# Side-chain changes in a nanobody against a nucleotidyltransferase domain

The site considered here mixes acidic side chains with exposed aromatic and aliphatic ones, so a binder must accommodate charged groups while covering nonpolar surface nearby. The target is a polymerase beta nucleotidyltransferase domain-containing protein, possibly a single domain of it, and the binder is a nanobody. However plausible they seem, all structures and binding effects below are computed, not measured.

Target sequence: MLKGKSKIEEKITIATDYLKSLGCKEIILFGSLAIGDADEFSDIDLAVSGISPRTYFKTVTEISSKVGCKVDLITMDYISENFREKIRKEGRTLYAK

Starting nanobody: QVQLVESGGGLVQAGGSLRLSCAASGRTDSIKIMGWFRQAPGKEREFVAAIILKYGDTYYADSVKGRFTISRDNAKNTVYLQMNSLKPEDTAVYYCAADEFTIDARDESLYNYWGQGTQVTVSS

Predicted structure:
Amino acid sequence: MLKGKSKIEEKITIATDYLKSLGCKEIILFGSLAIGDADEFSDIDLAVSGISPRTYFKTVTEISSKVGCKVDLITMDYISENFREKIRKEGRTLYAK
Amino acid sequence: QVQLVESGGGLVQAGGSLRLSCAASGRTDSIKIMGWFRQAPGKEREFVAAIILKYGDTYYADSVKGRFTISRDNAKNTVYLQMNSLKPEDTAVYYCAADEFTIDARDESLYNYWGQGTQVTVSS
């Protein structure tokens, strides 16, 4: 159990470092991993802000391969205010400028 | 590779209700967002409602907020538009749309997949 979480945390770190290199302002982990309801094969759900639509499109096609597991990436810029609030309340902030 | 089929349109009196359905088939595992647009005769197509399938997050045009509700049944790859308190101004062909990305839900140019449309007519 702890080793499985350690392995997924390494993948989260890889994803975070990649997204930081793209100049984003904020990265939040949410979904099953943020609430502790996930296993080693679960998707990594990430929300980011401060990247252009062009960067977002490119990133969504590449990030899962760079991380080594499925990453579902959304941009905070286009989601509803209610969903944004839920993500901030229930998620784990991985990076903020 | 994705087909969308609308149903549920028809003729209804003002103040009435209709429920539209849009069933997706084909490579549906790649679809992240589904929504509804409408086009009245002689007018440009306009956004109505959308939902992010995985998270259930919803979006509405101001003209339909409080009257229309979008929902999903992911097991059936289907979204629904419950239209209440219908007005003659809601008369249009309603199109289901879907896309593989969750970006600006209101921008019709970003949707790759479209249904054939279903007519909704609201009589006064």

Residues are numbered sequentially along each chain, not by an antibody scheme. In the starting model, binder Lys54 in CDR2 forms salt bridges with target Asp43, Asp45 and Asp72. Binder Lys32 in CDR1 also pairs with Asp72 but lies near the like-charged target Lys70, while CDR3 rests against a largely aromatic patch. Each candidate carries one change to the baseline, the best design up to that point, and is compared with it.

## Asp57 to Tyr

Binder Asp57, in CDR2, hydrogen-bonds to the backbone and side chain of target Ser80 and lies against Phe83. The Asp57 to Tyr mutation is predicted to compromise affinity severely. The candidate has no reliable pose, possibly because a large ring cannot reproduce the short-range bonds to Ser80.

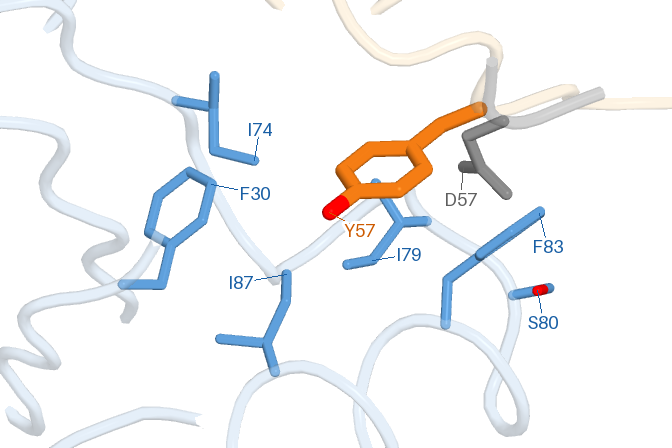
Asp57 to Tyr near target Ser80 and Phe83, with the old side chain gray, the new one orange and target residues blue. Each close-up shows one of several predicted models, with close polar atoms joined by dashes; the text follows the consensus of the predictions, so the two can differ.

## Tyr55 to His

Binder Tyr55, in CDR2, contacts target Phe30, Asp45 and Phe83 and hydrogen-bonds to Asp45. The His variant is expected to associate far less readily than the baseline. Its placement is uncertain. Histidine is aromatic and polar, but perhaps too short to reach the aspartate while covering the phenylalanines.

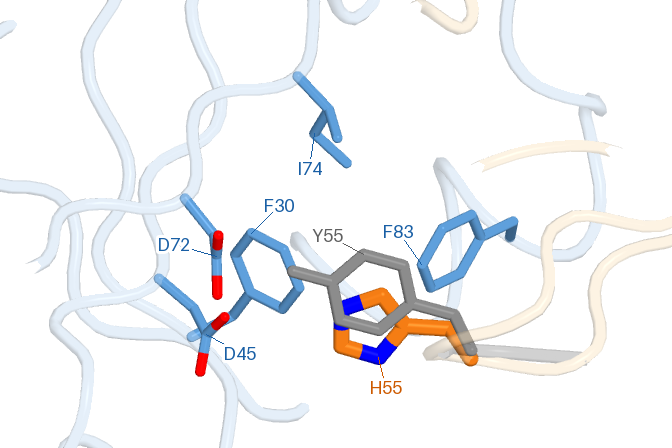
Tyr55 to His, superimposed on the baseline pose, with target Phe30, Asp45 and Phe83.

## Ile103 to Met

Binder Ile103, in CDR3, sits against target Tyr56, Phe57 and Tyr78. Changing it to Met yields a tighter binder in the prediction. Methionine keeps these partners and adds Pro53, suggesting that a longer, flexible chain fits the patch more fully than a branched one. This candidate becomes the baseline.

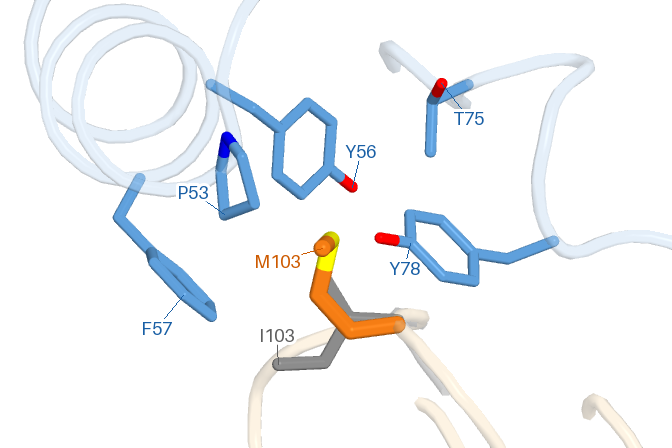
Ile103 to Met among target Pro53, Tyr56, Phe57 and Tyr78.

## Tyr59 to His

Binder Tyr59, in CDR2, touches target Ile79 and Ser80 and hydrogen-bonds to the Ser80 backbone. The Tyr59 to His mutation boosts predicted affinity. Histidine retains the packing without the hydrogen bond, while binder Asp57 gains packing against Ser80 and binder Met103 reaches target Thr75. The smaller ring may let the binder settle closer. The change is carried forward.

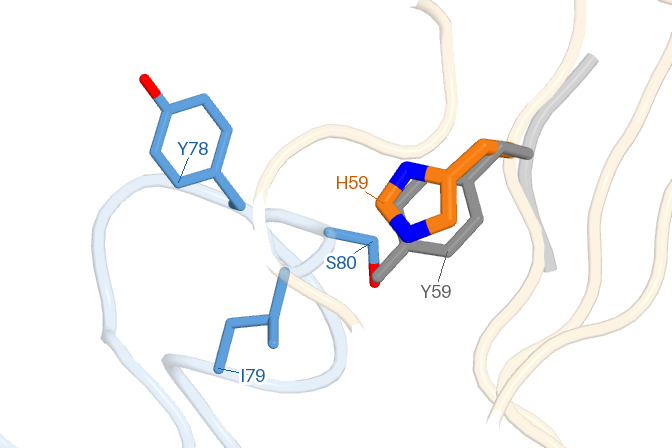
Tyr59 to His beside target Tyr78, Ile79 and Ser80.

## Ile52 to Tyr

Binder Ile52, in CDR2, only grazes target Ile79. The Tyr variant is predicted to associate less readily than the baseline. Tyrosine does lie against Ile79 and hydrogen-bonds to the backbone of target Tyr78, so the contacts do not explain the loss. Isoleucine stays.

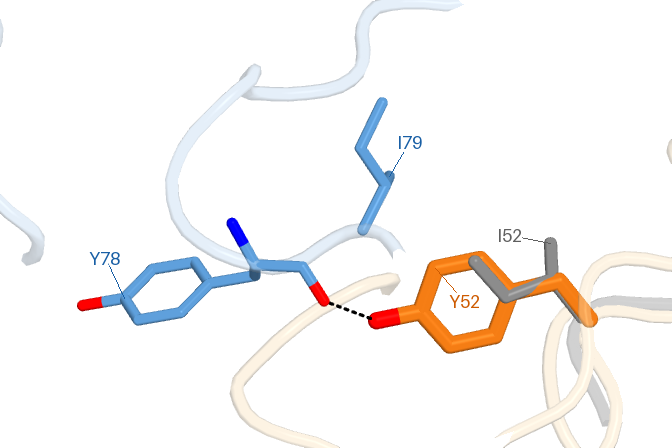
Ile52 to Tyr beside target Tyr78 and Ile79.

## Phe101 to Leu

Binder Phe101, in CDR3, covers target Phe57, Val60 and Thr61. Changing it to Leu yields a binder modelled as about equivalent to the baseline. Leucine keeps Phe57 and Val60, which suggests that a ring is not required. Binder Thr102 gains a backbone hydrogen bond to target Tyr56, while binder Met103 loses target Pro53 and Thr75. The change is not adopted.

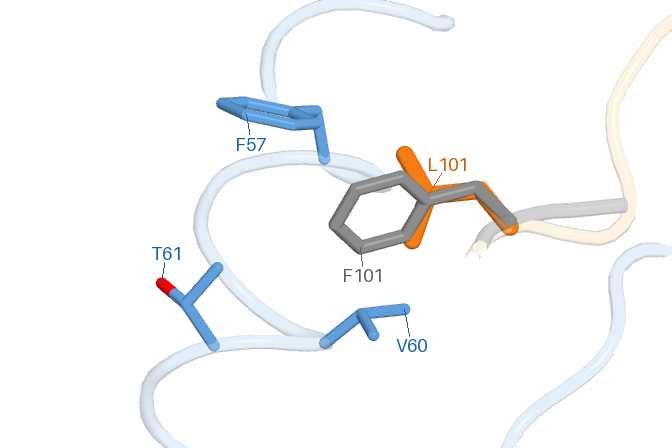
Phe101 to Leu against target Phe57, Val60 and Thr61.

## Asp57 to Pro

Binder Asp57 is doubly engaged with target Ser80, through hydrogen bonding and packing, and also touches Phe83. The Asp57 to Pro mutation is predicted to reduce affinity sharply. No dependable pose emerges. Proline has no polar side chain to offer Ser80, and its rigid backbone may also distort CDR2.

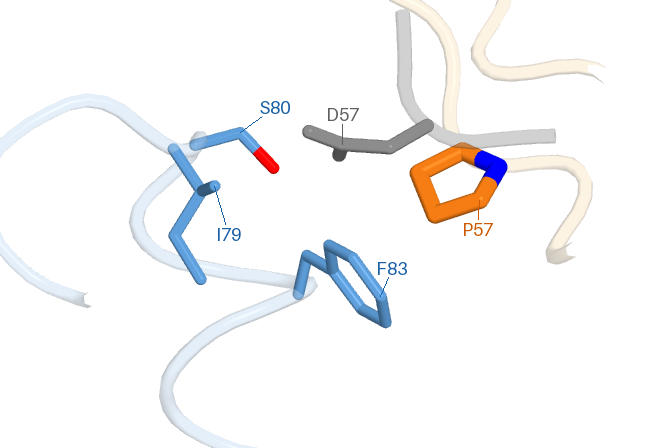
Asp57 to Pro near target Ile79, Ser80 and Phe83.

## Tyr55 to Arg

Binder Tyr55 presents its hydroxyl to target Asp45 and its ring to Phe30 and Phe83. The Arg variant is expected to associate much less readily than the baseline. It cannot be placed with confidence. Arginine could in principle pair with Asp45, but it probably substitutes poorly for a neutral ring, especially with binder Lys54 already serving that aspartate.

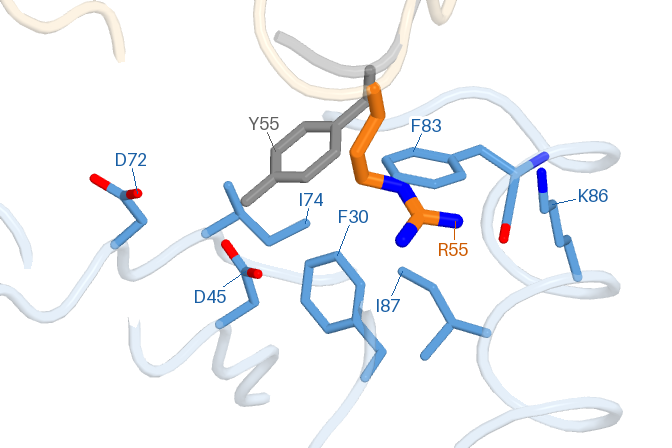
Tyr55 to Arg, overlaid on the baseline pose, with target Phe30, Asp45, Asp72 and Phe83.

## Asp57 to Asn

The carboxylate of binder Asp57 lies next to target Phe83 and hydrogen-bonds to Ser80. Changing it to Asn yields a far looser binder in the prediction. The model finds no convincing pose despite the nearly identical shape. Asparagine removes the charge and turns an acceptor oxygen into a donor group, so the carboxylate itself appears to matter.

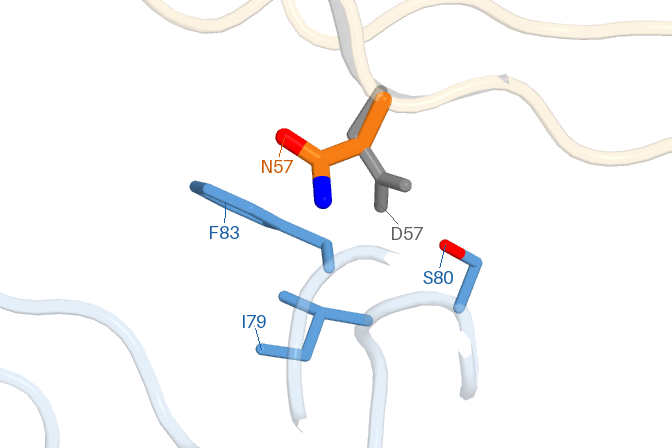
Asp57 to Asn, placed on the baseline pose, near target Ile79, Ser80 and Phe83.

## Tyr55 to Lys

Binder Tyr55 joins nonpolar contact with target Phe30 and Phe83 to a hydrogen bond with Asp45. The Tyr55 to Lys mutation greatly compromises predicted affinity. The binding mode is unresolved. As with arginine, a flexible cation seems unable to replace the broad face of the ring.

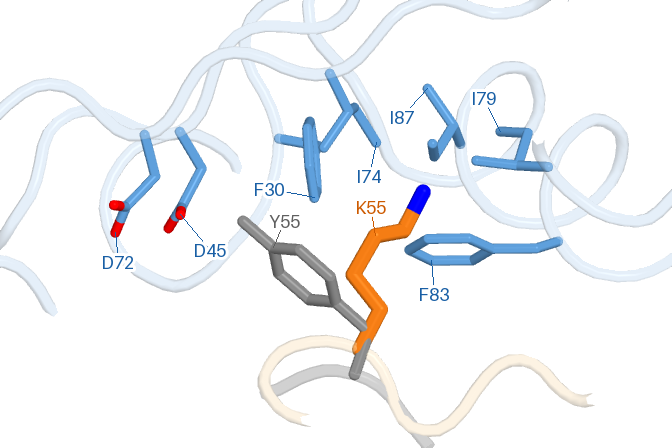
Tyr55 to Lys, superimposed on the baseline pose, with target Phe30, Asp45, Asp72 and Phe83.

## Asp57 to Phe

Binder Asp57 bonds to target Ser80 at the edge of a nonpolar surface that includes Phe83. The Phe variant is predicted to associate less readily than the baseline. The new ring contacts target Ile74, Ile79, Phe83 and Ile87, but the Ser80 bonds disappear and binder Tyr55 loses Phe83. Hydrophobic packing apparently compensates only in part, which may be why this change costs less than the others tried here. Aspartate stays.

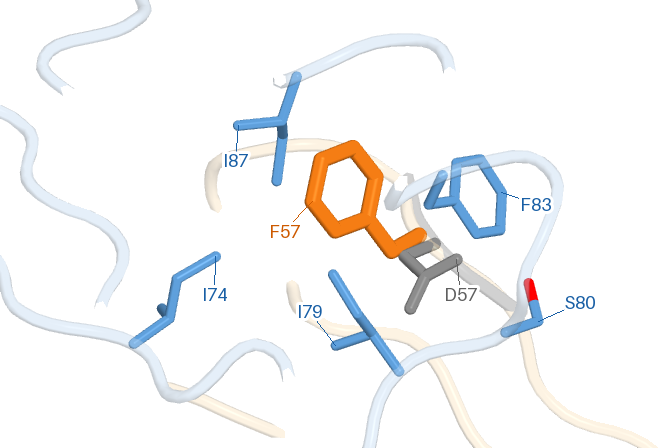
Asp57 to Phe among target Ile74, Ile79, Ser80, Phe83 and Ile87.

## Thr58 to Ala

Binder Thr58, in CDR2, makes only marginal contact with target Ser80. Changing it to Ala yields a binder of about the same computed affinity. Alanine is equally peripheral, so this side chain probably contributes little. Elsewhere, binder Lys54 gains packing against target Asp72, binder Thr102 loses a hydrogen bond to target Tyr56, and binder Met103 loses target Pro53 and Tyr56. The baseline is unchanged.

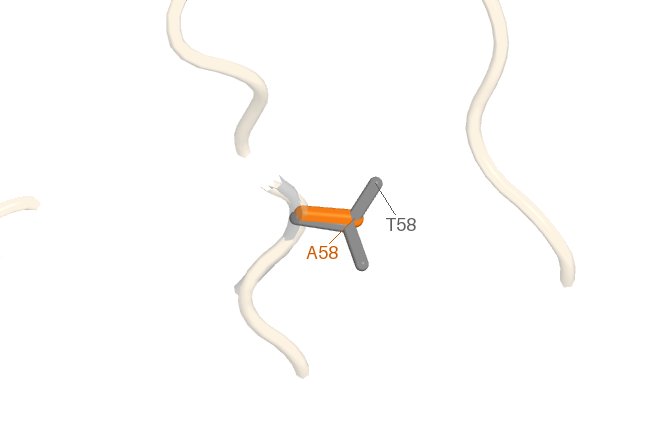
Thr58 to Ala, with no target residue near enough to be drawn.

## Asp99 to Gln

Binder Asp99, in CDR3, has no persistent contact with the target. The Asp99 to Gln mutation is predicted to boost affinity. Glutamine makes no steady contact either. Binder Thr102 now rests on target Ile74 and loses its hydrogen bond to Tyr56, and binder Met103 leaves target Thr75. These shifts do not clearly explain the gain, though the change may reshape CDR3 or relieve repulsion from the target's aspartates. This candidate becomes the baseline.

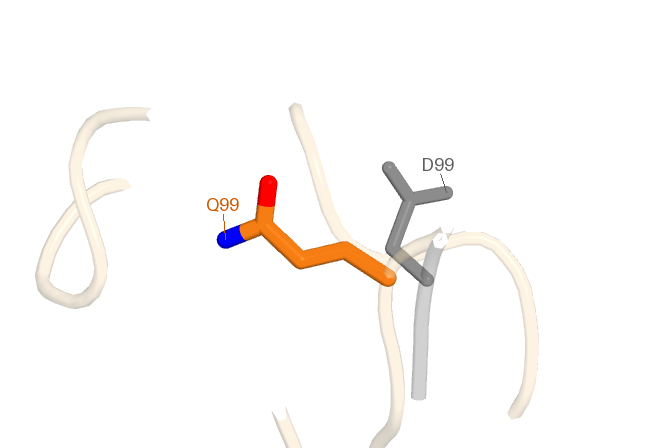
Asp99 to Gln, with no target residue close enough to appear.

## Phe101 to Trp

In the current baseline, binder Phe101 lies against target Phe57 and Val60. The Trp variant is expected to associate about as readily as the baseline. Tryptophan keeps Phe57 but not Val60. Together with the leucine result, this suggests that the position accepts hydrophobic groups of varied size. Phenylalanine is retained.

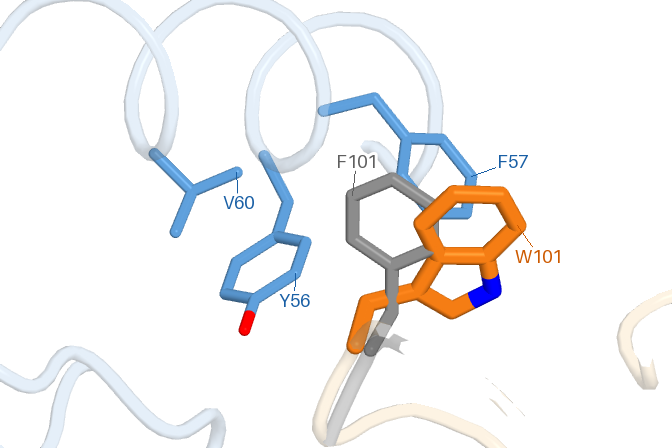
Phe101 to Trp beside target Tyr56, Phe57 and Val60.

## Tyr55 to Val

Binder Tyr55 spans target Phe30, Asp45 and Phe83. Changing it to Val yields a much looser binder in the model. Valine reaches only Phe83. Binder Lys54 gains target Phe30 but loses its salt bridge to Asp43, and binder His59 loses target Ile79. Binder Thr102 gains hydrogen bonds to target Tyr56 and binder Lys32 moves away from target Lys70, yet these seem insufficient to offset the missing ring and hydroxyl.

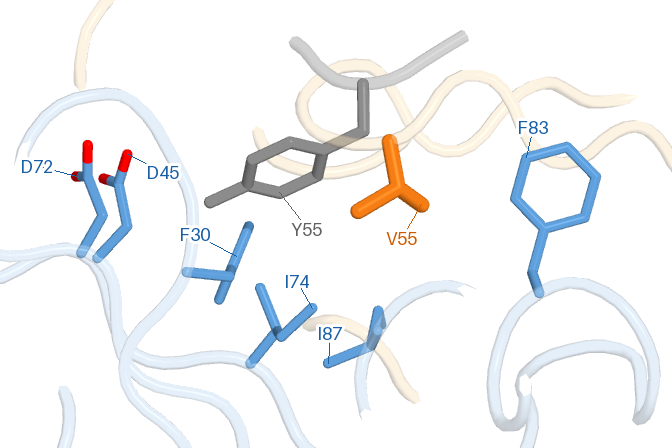
Tyr55 to Val near target Phe30, Asp45 and Phe83.

## Tyr55 to Ser

Binder Tyr55 holds its hydroxyl against target Asp45, with Phe30 and Phe83 alongside. The Tyr55 to Ser mutation is predicted to weaken affinity drastically. No trustworthy pose is obtained. Serine keeps a hydroxyl but presumably lacks both the reach to Asp45 and the surface to cover the phenylalanines.

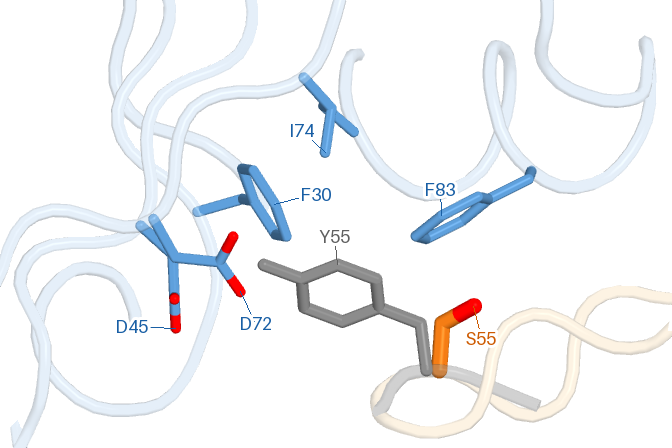
Tyr55 to Ser, overlaid on the baseline pose, with target Phe30, Asp45 and Phe83.

## The resulting design

The best design combines Ile103 to Met, Tyr59 to His and Asp99 to Gln. Its interface is modelled with confidence, and its predicted binding is far better than that of the starting nanobody.

Final nanobody: QVQLVESGGGLVQAGGSLRLSCAASGRTDSIKIMGWFRQAPGKEREFVAAIILKYGDTHYADSVKGRFTISRDNAKNTVYLQMNSLKPEDTAVYYCAAQEFTMDARDESLYNYWGQGTQVTVSS

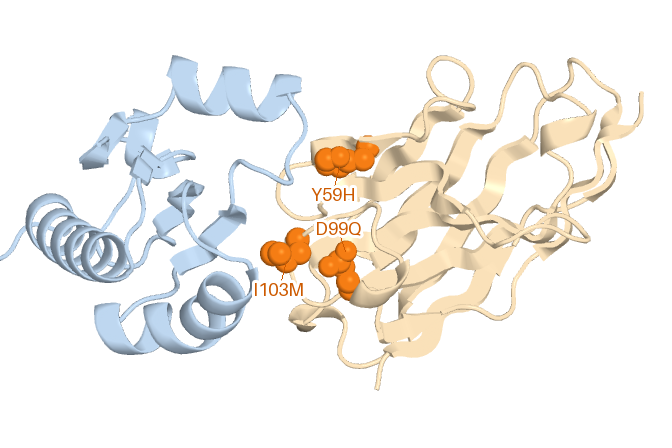
The whole final complex, with the target pale blue, the binder pale orange and the side chains that differ from the start as orange spheres.

## What the predictions favor

The predictions favor two exacting residues in CDR2. Binder position 55 calls for tyrosine, whose ring covers target Phe30 and Phe83 while its hydroxyl reaches Asp45. Position 57 calls for aspartate, hydrogen-bonded to target Ser80. Nearby, binder Lys54 pairs with target Asp43, Asp45 and Asp72, although its importance is untested, and histidine is preferred to tyrosine at binder position 59, against target Ile79 and Ser80.

CDR3 is more accommodating. The models favor flexible methionine at position 103, against target Pro53, Tyr56, Phe57 and Tyr78, and neutral glutamine over aspartate at position 99. Binder position 101 accepts leucine, phenylalanine or tryptophan against target Phe57.

The predictions argue against smaller or cationic residues at binder position 55, replacing the carboxylate at 57 even with an amide, and tyrosine at 52. An added hydrogen bond or hydrophobic contact does not by itself improve predicted binding at this site.